Designing a nanobody against a bacterial flavin reductase family protein

The target is a bacterial protein of the flavin reductase family, possibly a single domain of it. Its site is a patch of strands and adjoining loops, largely nonpolar with some acidic residues.

Target sequence: YRDVLGNYPTGVVVITAIDTGGNPAGMAVGSFTSVSLDPPLVAFLPDKSSTSFPKIRTANGFCVNVLAADQEDVCRGFAMRGGDKFAGVEWKPTLSGAPRLEGVSAWIDCEFESITEAGDHYIVLGRVLELDAPGPDVP

Starting nanobody: QVQLQESGGGLVQAGGSLRLSCAASGSGFEYMMMGWYRQAPGKQRELVAVIGFDVTKYADSVKGRFTISRDNAKNTVYLQMDSLRPEDTAVYYCNAISFEGGVRHYWGQGTQVTVSS

Backbone model:
């Protein structure tokens, strides 16, 4: 998933949620796709070894954050294991309660449709509740 | 690769209507998030409306006056602009976000809308 010259591709997605304890959780994913228009479904594929996904799956819903080109540090923070991933990260709640990160190019608020096991990953389907694209992202 | 071409801009009197079109080339149009942005002289580019998966969002300044819609058979997104005001004067840009093979952003060249009082 790494650029040959170490360039990090724009358009990395961070999945965010509020766990049952009221704490924010998040993970960067490399696999995000649209699935269906009716009902409106999207998907991501978290690794079963993720320490963040067990928290995310307990939530009422999740937000898909399309990071802006100038948010490489935010992306790296969510891609790393451990630490306080939300330190220095500003956000506001969506309809599902999930963190919508400030400065993102776009976000999609979802409720869980299903979680299915697929080998060493899960397939998570989200049903789209609302979305926005508050900032243009020009490379 | 996706290419976007806007059309339908022009000069209109306040209270009038215009319909902008944005034709997209490439595959996967129906799964893209499509949006309209505008930029007035000396101002930052701002969201007008976005549609993804038939879910829509509007800027507060245009709610009730503008309607975004999509025709997947024609690979085209529309912005119907009614009850136009002089403050709607701007260059209007079409944007697409594709999720196929990673997240990618595409922009059109823009179309001028001028609303005279």
């Amino acid at each position: 998933y790494r650029d040959v010259l170490g360039n990090y591709p724009t358009g990395v997605v961070v999945i965010t949620a509020i766990d049952t304890g009221g704490n924010p959780a998040g993970m960067a994913v490399g696999s995000f796709t649209s699935v269906s228009l009716d009902p409106p479904l999207v998907a991501f594929l978290p690794d079963k070894s993720s320490t963040s996904f067990p928290k995310i799956r307990t939530a009422n819903g999740f937000c898909v954050n399309v990071l802006a080109a100038d948010q490489e540090d935010v992306c790296r923070g969510f891609a790393m294991r451990g630490g306080d991933k939300f330190a220095g990260v500003e956000w506001k709640p969506t309809l599902s309660g999930a963190p919508r990160l400030e400065g993102v190019s776009a976000w999609i608020d979802c409720e869980f449709e299903s979680i299915t096991e697929a080998g060493d990953h899960y397939i998570v389907l989200g049903r789209v509740l609302e979305l926005d694209a508050p900032g243009p992202d020009v490379p | 690769q996706v290419q976007l071409q806007e059309s339908g801009g022009g000069l209109v009197q306040a209270g009038g209507s215009l319909r902008l079109s944005c034709a997209a080339s490439g595959s996967g149009f129906e799964y893209m998030m499509m949006g309209w942005y505008r930029q007035a002289p000396g101002k930052q580019r701002e969201l007008v409306a976005v549609i993804g998966f038939d879910v829509t969002k509007y800027a507060d300044s245009v709610k009730g006056r503008f309607t975004i819609s999509r025709d997947n058979a024609k690979n085209t997104v529309y912005l119907q602009m009614d009850s136009l005001r002089p403050e709607d004067t701007a260059v209007y840009y079409c944007n697409a976000i594709s999720f196929e093979g990673g997240v990618r952003h595409y922009w059109g060249q823009g179309t001028q809308v001028t609303v005279s009082s």

Numbering runs sequentially along each chain, not by an antibody scheme. All structures and effects come from comparing computed models, and none is measured. Each candidate carries replacements in the binder and is judged against the reference, the best design so far.

1. K57I replaces a CDR2 lysine that forms a salt bridge with the target's Asp132. Would one regret ordering this candidate? Probably, since predicted binding is far worse. The model finds no reliable placement for the binder, and the reference stays. A greasy side chain is likely a poor neighbour for that carboxylate.

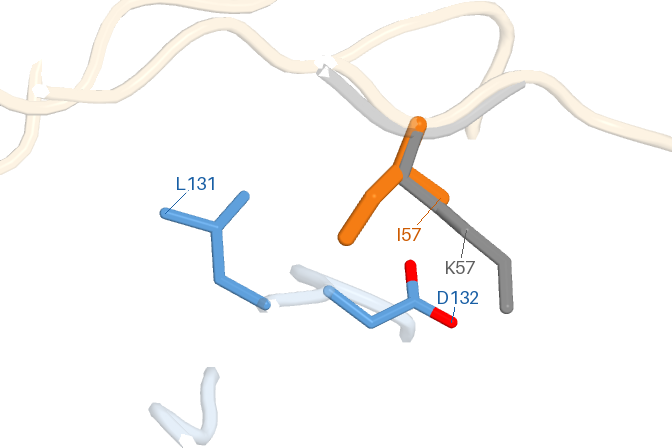
K57I is overlaid on the earlier pose near the target's Leu131 and Asp132, with the old side chain gray, the new one orange and target residues blue. These views use one predicted model apiece and draw its polar contacts as dashes; the text goes by what most predictions agree on, which may be fewer bonds.

2. I97P alters a CDR3 residue that only grazes the target's Ala106. How would it change engagement? Predicted engagement weakens greatly, with no dependable pose, and the candidate is dropped. So faint a contact hardly explains this, but proline may distort the base of the loop.

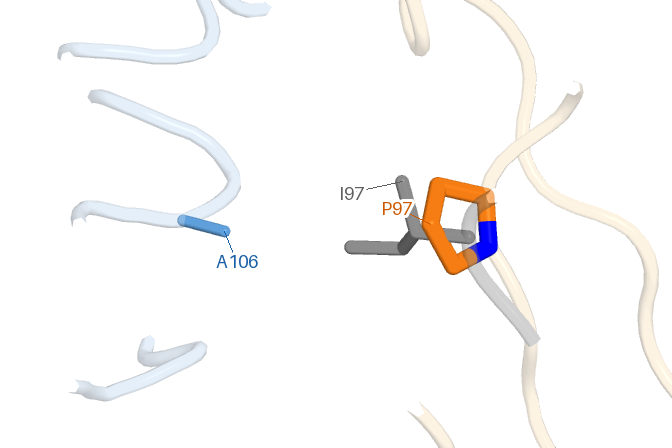
I97P is overlaid on the earlier pose beside the target's Ala106.

3. E30R, Y31F and K57Q come together. In CDR1, Glu30 rests on the target's Leu37, and Tyr31 on its Ser34, Ser36 and Leu37, while Lys57 pairs with its Asp132. Is this candidate predicted to bind less well than the reference? Yes, its predicted binding is much weaker, so the reference stands. Arg30 only brushes Leu37, Phe31 trades Leu37 for the target's Val35, and Gln57 touches Asp132 without a salt bridge. This candidate alone cannot assign the blame.

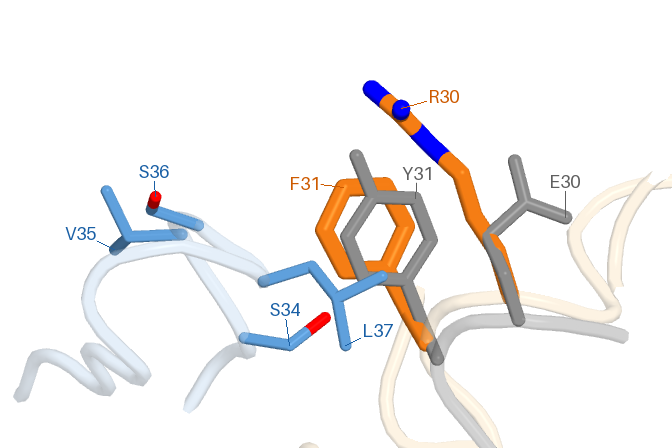
Y31F and E30R appear with the target's Ser34, Val35, Ser36 and Leu37.

4. Y31F alone removes the hydroxyl from the ring lying on the target's Ser34, Ser36 and Leu37. Is this candidate better, worse or the same? It is predicted to bind better and becomes the reference. Phe31 keeps those contacts and adds the target's Val35, while the binder's Phe99 reaches the target's Val66. A plain ring may sit more snugly here. The previous loss therefore probably involves E30R, K57Q or both.

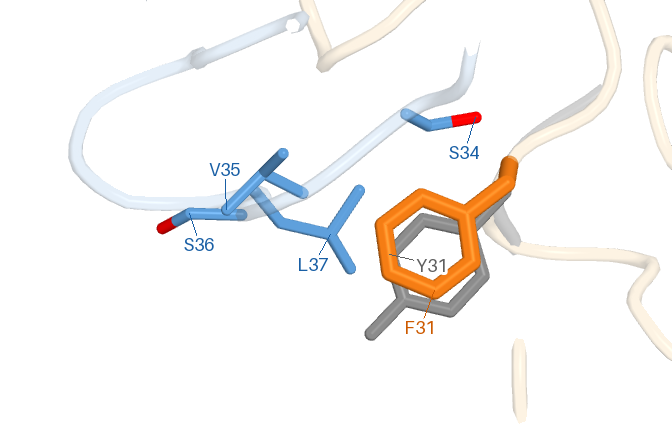
Y31F is shown against the target's Ser34 through Leu37.

5. F53W, K57D and G101S change CDR2 and CDR3. Phe53 contacts the target's Ser34, Pro40, Val42 and Val128, Lys57 now bridges to its Glu130 and Asp132, and Gly101 skims its Thr10. Which way would predicted binding move? Sharply downward, with no trustworthy pose in the model, and nothing is kept. Charge repulsion from Asp57 is plausible, as is crowding by Trp53, but neither is isolated.

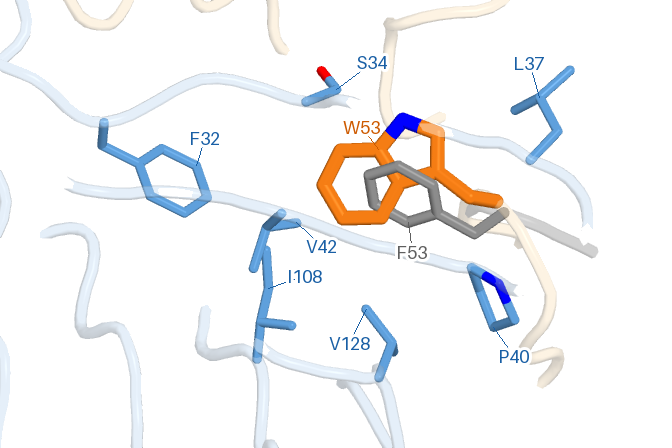
F53W is overlaid on the earlier pose among target residues including Ser34, Pro40, Val42 and Val128.

6. D54T changes a CDR2 residue with no lasting target contact. Is the candidate a weaker or stronger partner? Far weaker, by prediction. No convincing pose emerges, and the reference stays. The contacts offer no explanation.

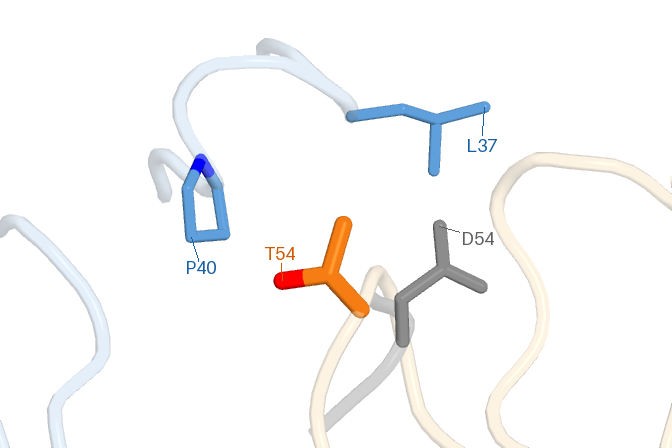
D54T is shown near the target's Leu37 and Pro40.

7. G52Y puts a large ring in CDR2, where glycine hardly reaches the target's Leu131. Would ordering it bring regret? No, predicted binding improves greatly, and this is the new reference. Tyr52 hydrogen-bonds to the target's Ser34 and nestles against its Val42, Ile108, Val128 and Leu131. The backbone of the binder's Phe31 also bonds to Ser34. Some contacts go, including the bridge from Lys57 to the target's Glu130. Tyrosine seems to fill an empty nonpolar hollow while supplying a polar partner at its edge.

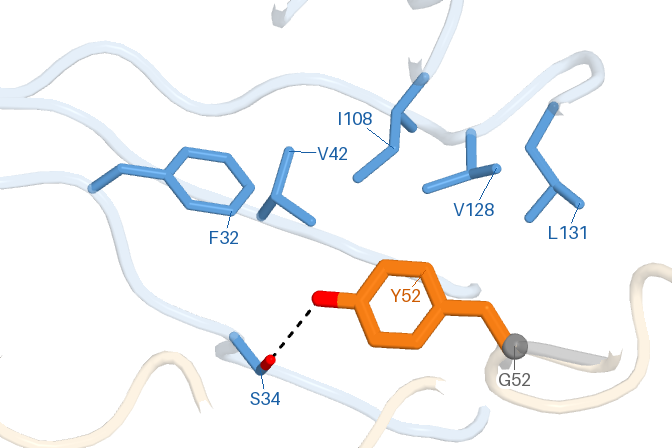
G52Y is shown with the target's Phe32, Ser34, Val42, Ile108, Val128 and Leu131.

8. M34I, R104N and H105S are combined. Met34 in CDR1 has no stable target contact, while in CDR3 Arg104 grazes the target's Tyr8 and His105 hydrogen-bonds to its Asp137. What happens to engagement? It is predicted to stay about level, so the reference remains. Ile34 and Asn104 make no lasting contact, and Ser105 loses the bond, just brushing the target's Pro136. The binder's Asn95 gains contact with that proline. Either the lost bond matters little or other changes offset it.

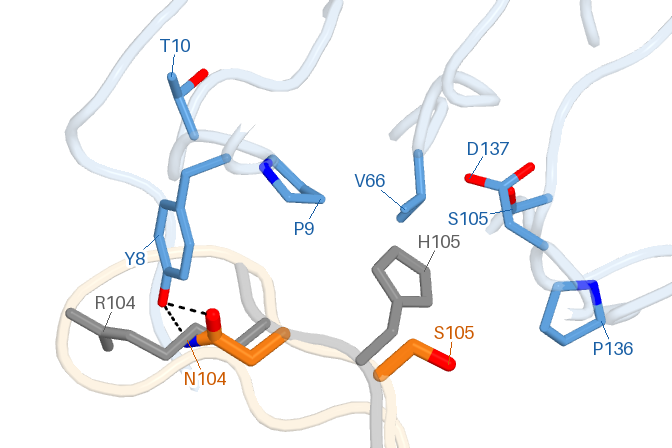
H105S and R104N appear with target residues including Tyr8, Pro136 and Asp137.

9. V50D replaces a CDR2 valine lying against the target's Leu131 and Ala133. Would one anticipate a drop in predicted binding? Yes, the modelled binding is far weaker. The binder has no reliable pose, and the candidate is discarded. Burying a charge against nonpolar residues, close to the target's Asp132, is probably costly.

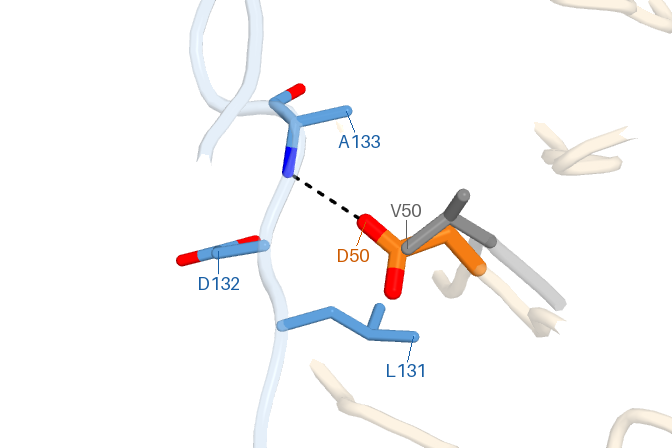
V50D is shown beside the target's Leu131, Asp132 and Ala133.

10. F53L, D54T and H105N arrive together. Phe53 now spreads across the target's Ser34, Ser36, Leu37, Pro40, Leu41, Val42 and Val128, Asp54 has no regular partner, and His105 bonds to the target's Asp137. Is the result better, worse or the same? Better in the model, and all three carry forward. Leu53 keeps only Leu37 and Pro40, while Thr54 and Asn105 hydrogen-bond to the backbones of Leu37 and Asp137, respectively. These bonds may outweigh the lost packing, though no replacement can take sole credit. D54T fared badly alone in an earlier design, so its effect seems to depend on its neighbours.

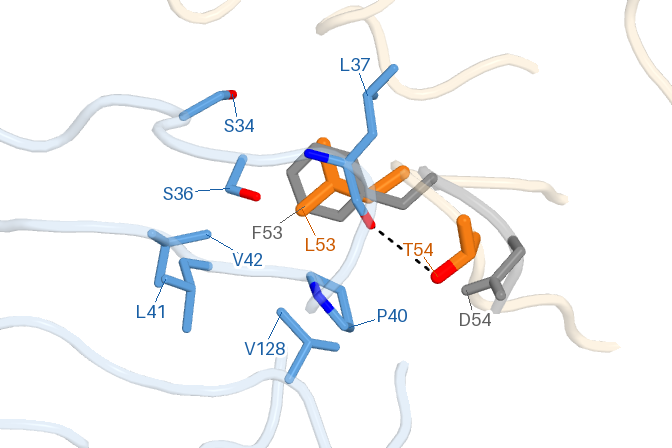
F53L and D54T appear with target residues including Ser34, Leu37, Pro40 and Val42.

11. G102A adds a methyl group in CDR3, where glycine skims the target's Gly11. Where would modelled binding go? Probably nowhere, as the prediction is about flat, and Gly102 stays. Alanine only brushes the target's Thr10 and Gly11, apparently too lightly to matter.

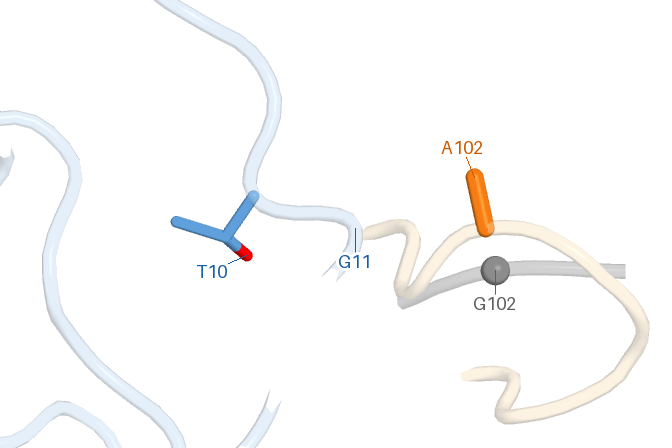
G102A is shown next to the target's Thr10 and Gly11.

12. K57N shortens and neutralizes the lysine that touches the target's Leu131 and pairs with its Asp132. Does this make a weaker or stronger partner? Neither, the model suggests, and Lys57 is retained. Asn57 gives up the salt bridge but hydrogen-bonds to the backbone of Leu131, which the binder's Val50 also touches again. In this reference, one polar contact seems able to stand in for another.

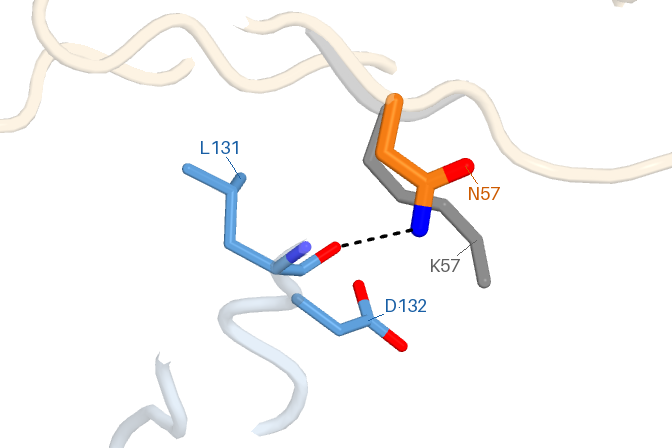
K57N is shown with the target's Leu131 and Asp132.

13. F31I, F99L and V103T change CDR1 and CDR3. Phe31 covers the target's Ser34 through Leu37, Phe99 meets its Phe32 and Val66, and Val103 rests on its Gly11. Would one regret this order? Probably, because predicted binding is worse, and the reference holds. Leu99 keeps the same partners and Thr103 adds hydrogen bonds to Gly11, but Ile31 retains only packing against Ser34. The binder's Glu100 gains bonds to the target, while its Tyr52 loses the bond to Ser34. Losing the ring at 31 is a plausible cause, though it is not tested alone.

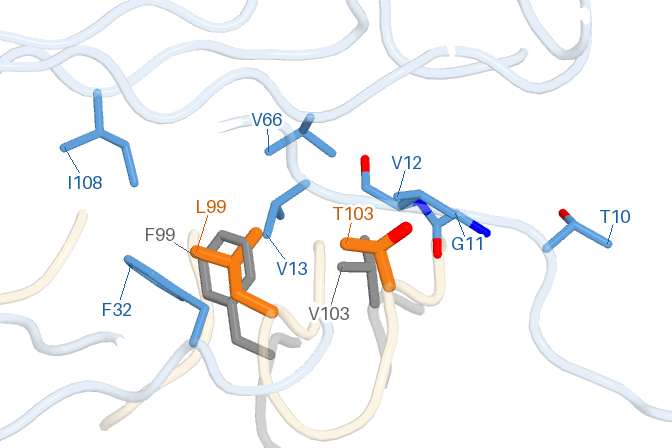
V103T and F99L appear with target residues including Gly11, Phe32 and Val66.

14. V103L lengthens the CDR3 side chain resting on the target's Gly11. How does engagement respond? The modelled engagement is essentially unchanged, so valine stays. Leu103 also reaches the target's Val66, but that extra contact seems to be worth little.

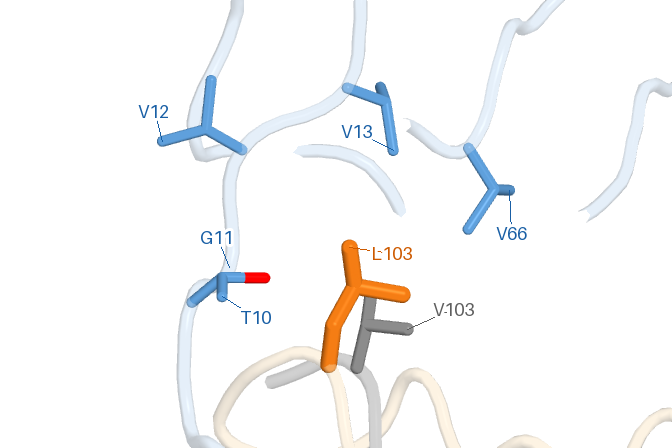
V103L is shown with the target's Thr10 through Val13 and Val66.

15. V103N puts an amide in place of the same valine, against the target's Gly11. Is this candidate expected to bind less well? No, its predicted binding is comparable, and the reference is kept. Asn103 touches the target's Gly11 and Val66 and hydrogen-bonds to its Val12 backbone, while the binder's Phe31 loses its backbone bond to the target's Ser34. Position 103 appears to tolerate both polar and nonpolar side chains.

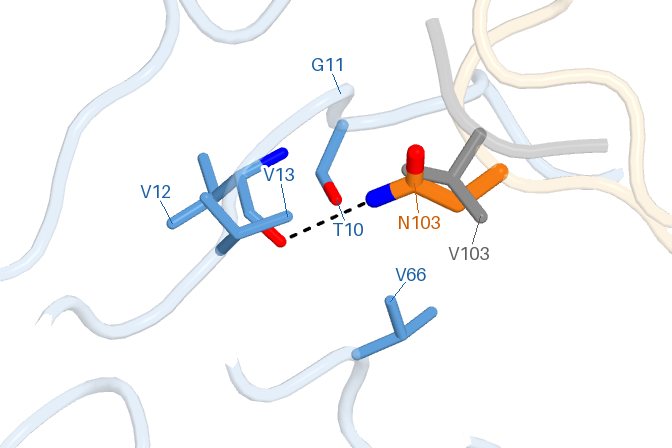
V103N is shown with the target's Thr10 through Val13 and Val66.

16. F31Q, L53V and N95S touch all three CDRs. Phe31 lies along the target's Ser34 through Leu37, Leu53 meets its Leu37 and Pro40, and Asn95 contacts its Pro136. Is this candidate better, worse or the same? Worse, by prediction, and it is set aside. Val53 keeps its partners, but Gln31 only grazes the target's Thr33 and Ser34, and Ser95 loses contact. The binder's Tyr52 shifts its bond to the backbone of Ser34, and its Asn105 no longer bonds to the target's Asp137. Suspicion again falls on the missing ring, without proof.

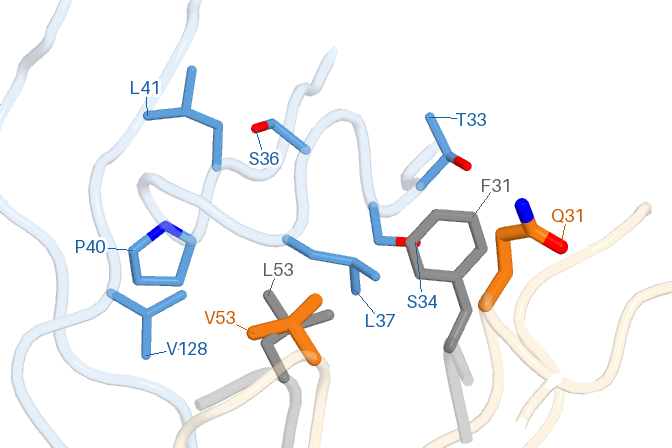
L53V and F31Q appear with target residues including Thr33, Ser34, Leu37 and Pro40.

The best design overall is candidate 10, carrying Y31F, G52Y, F53L, D54T and H105N. It has a confidently modelled interface and is predicted to bind far better than the start.

Final nanobody: QVQLQESGGGLVQAGGSLRLSCAASGSGFEFMMMGWYRQAPGKQRELVAVIYLTVTKYADSVKGRFTISRDNAKNTVYLQMDSLRPEDTAVYYCNAISFEGGVRNYWGQGTQVTVSS

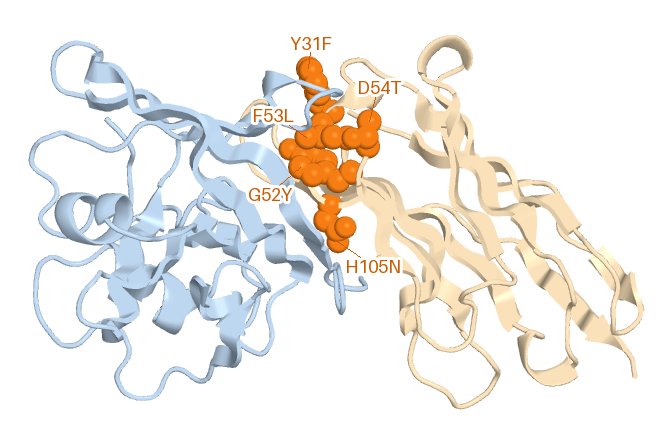
The final complex has the target in pale blue and the binder in pale orange, with side chains that differ from the start as orange spheres.

What does this target want? Above all, the predictions favor tyrosine at binder position 52, filling the space by the target's Val42, Ile108 and Leu131 and bonding to its Ser34. They also favor phenylalanine at 31, along the target's Ser34 through Leu37, and nonpolar valine at 50, against its Ala133. Leu53, Thr54 and Asn105 are favored as a set, combining compact packing with hydrogen bonds to the target's backbone. Position 57 suits lysine or, in the final design, asparagine. The binder's Met33, Tyr37, Val55 and Trp107 also contribute contacts, but are never varied.

The predictions argue against aspartate at 50, isoleucine at 57, proline at 97 and D54T alone in the early design. Less certainly, they discourage aspartate at 57 and removing the ring at 31. The replacements tried singly at 102 and 103 bring no predicted gain, even where they add contacts.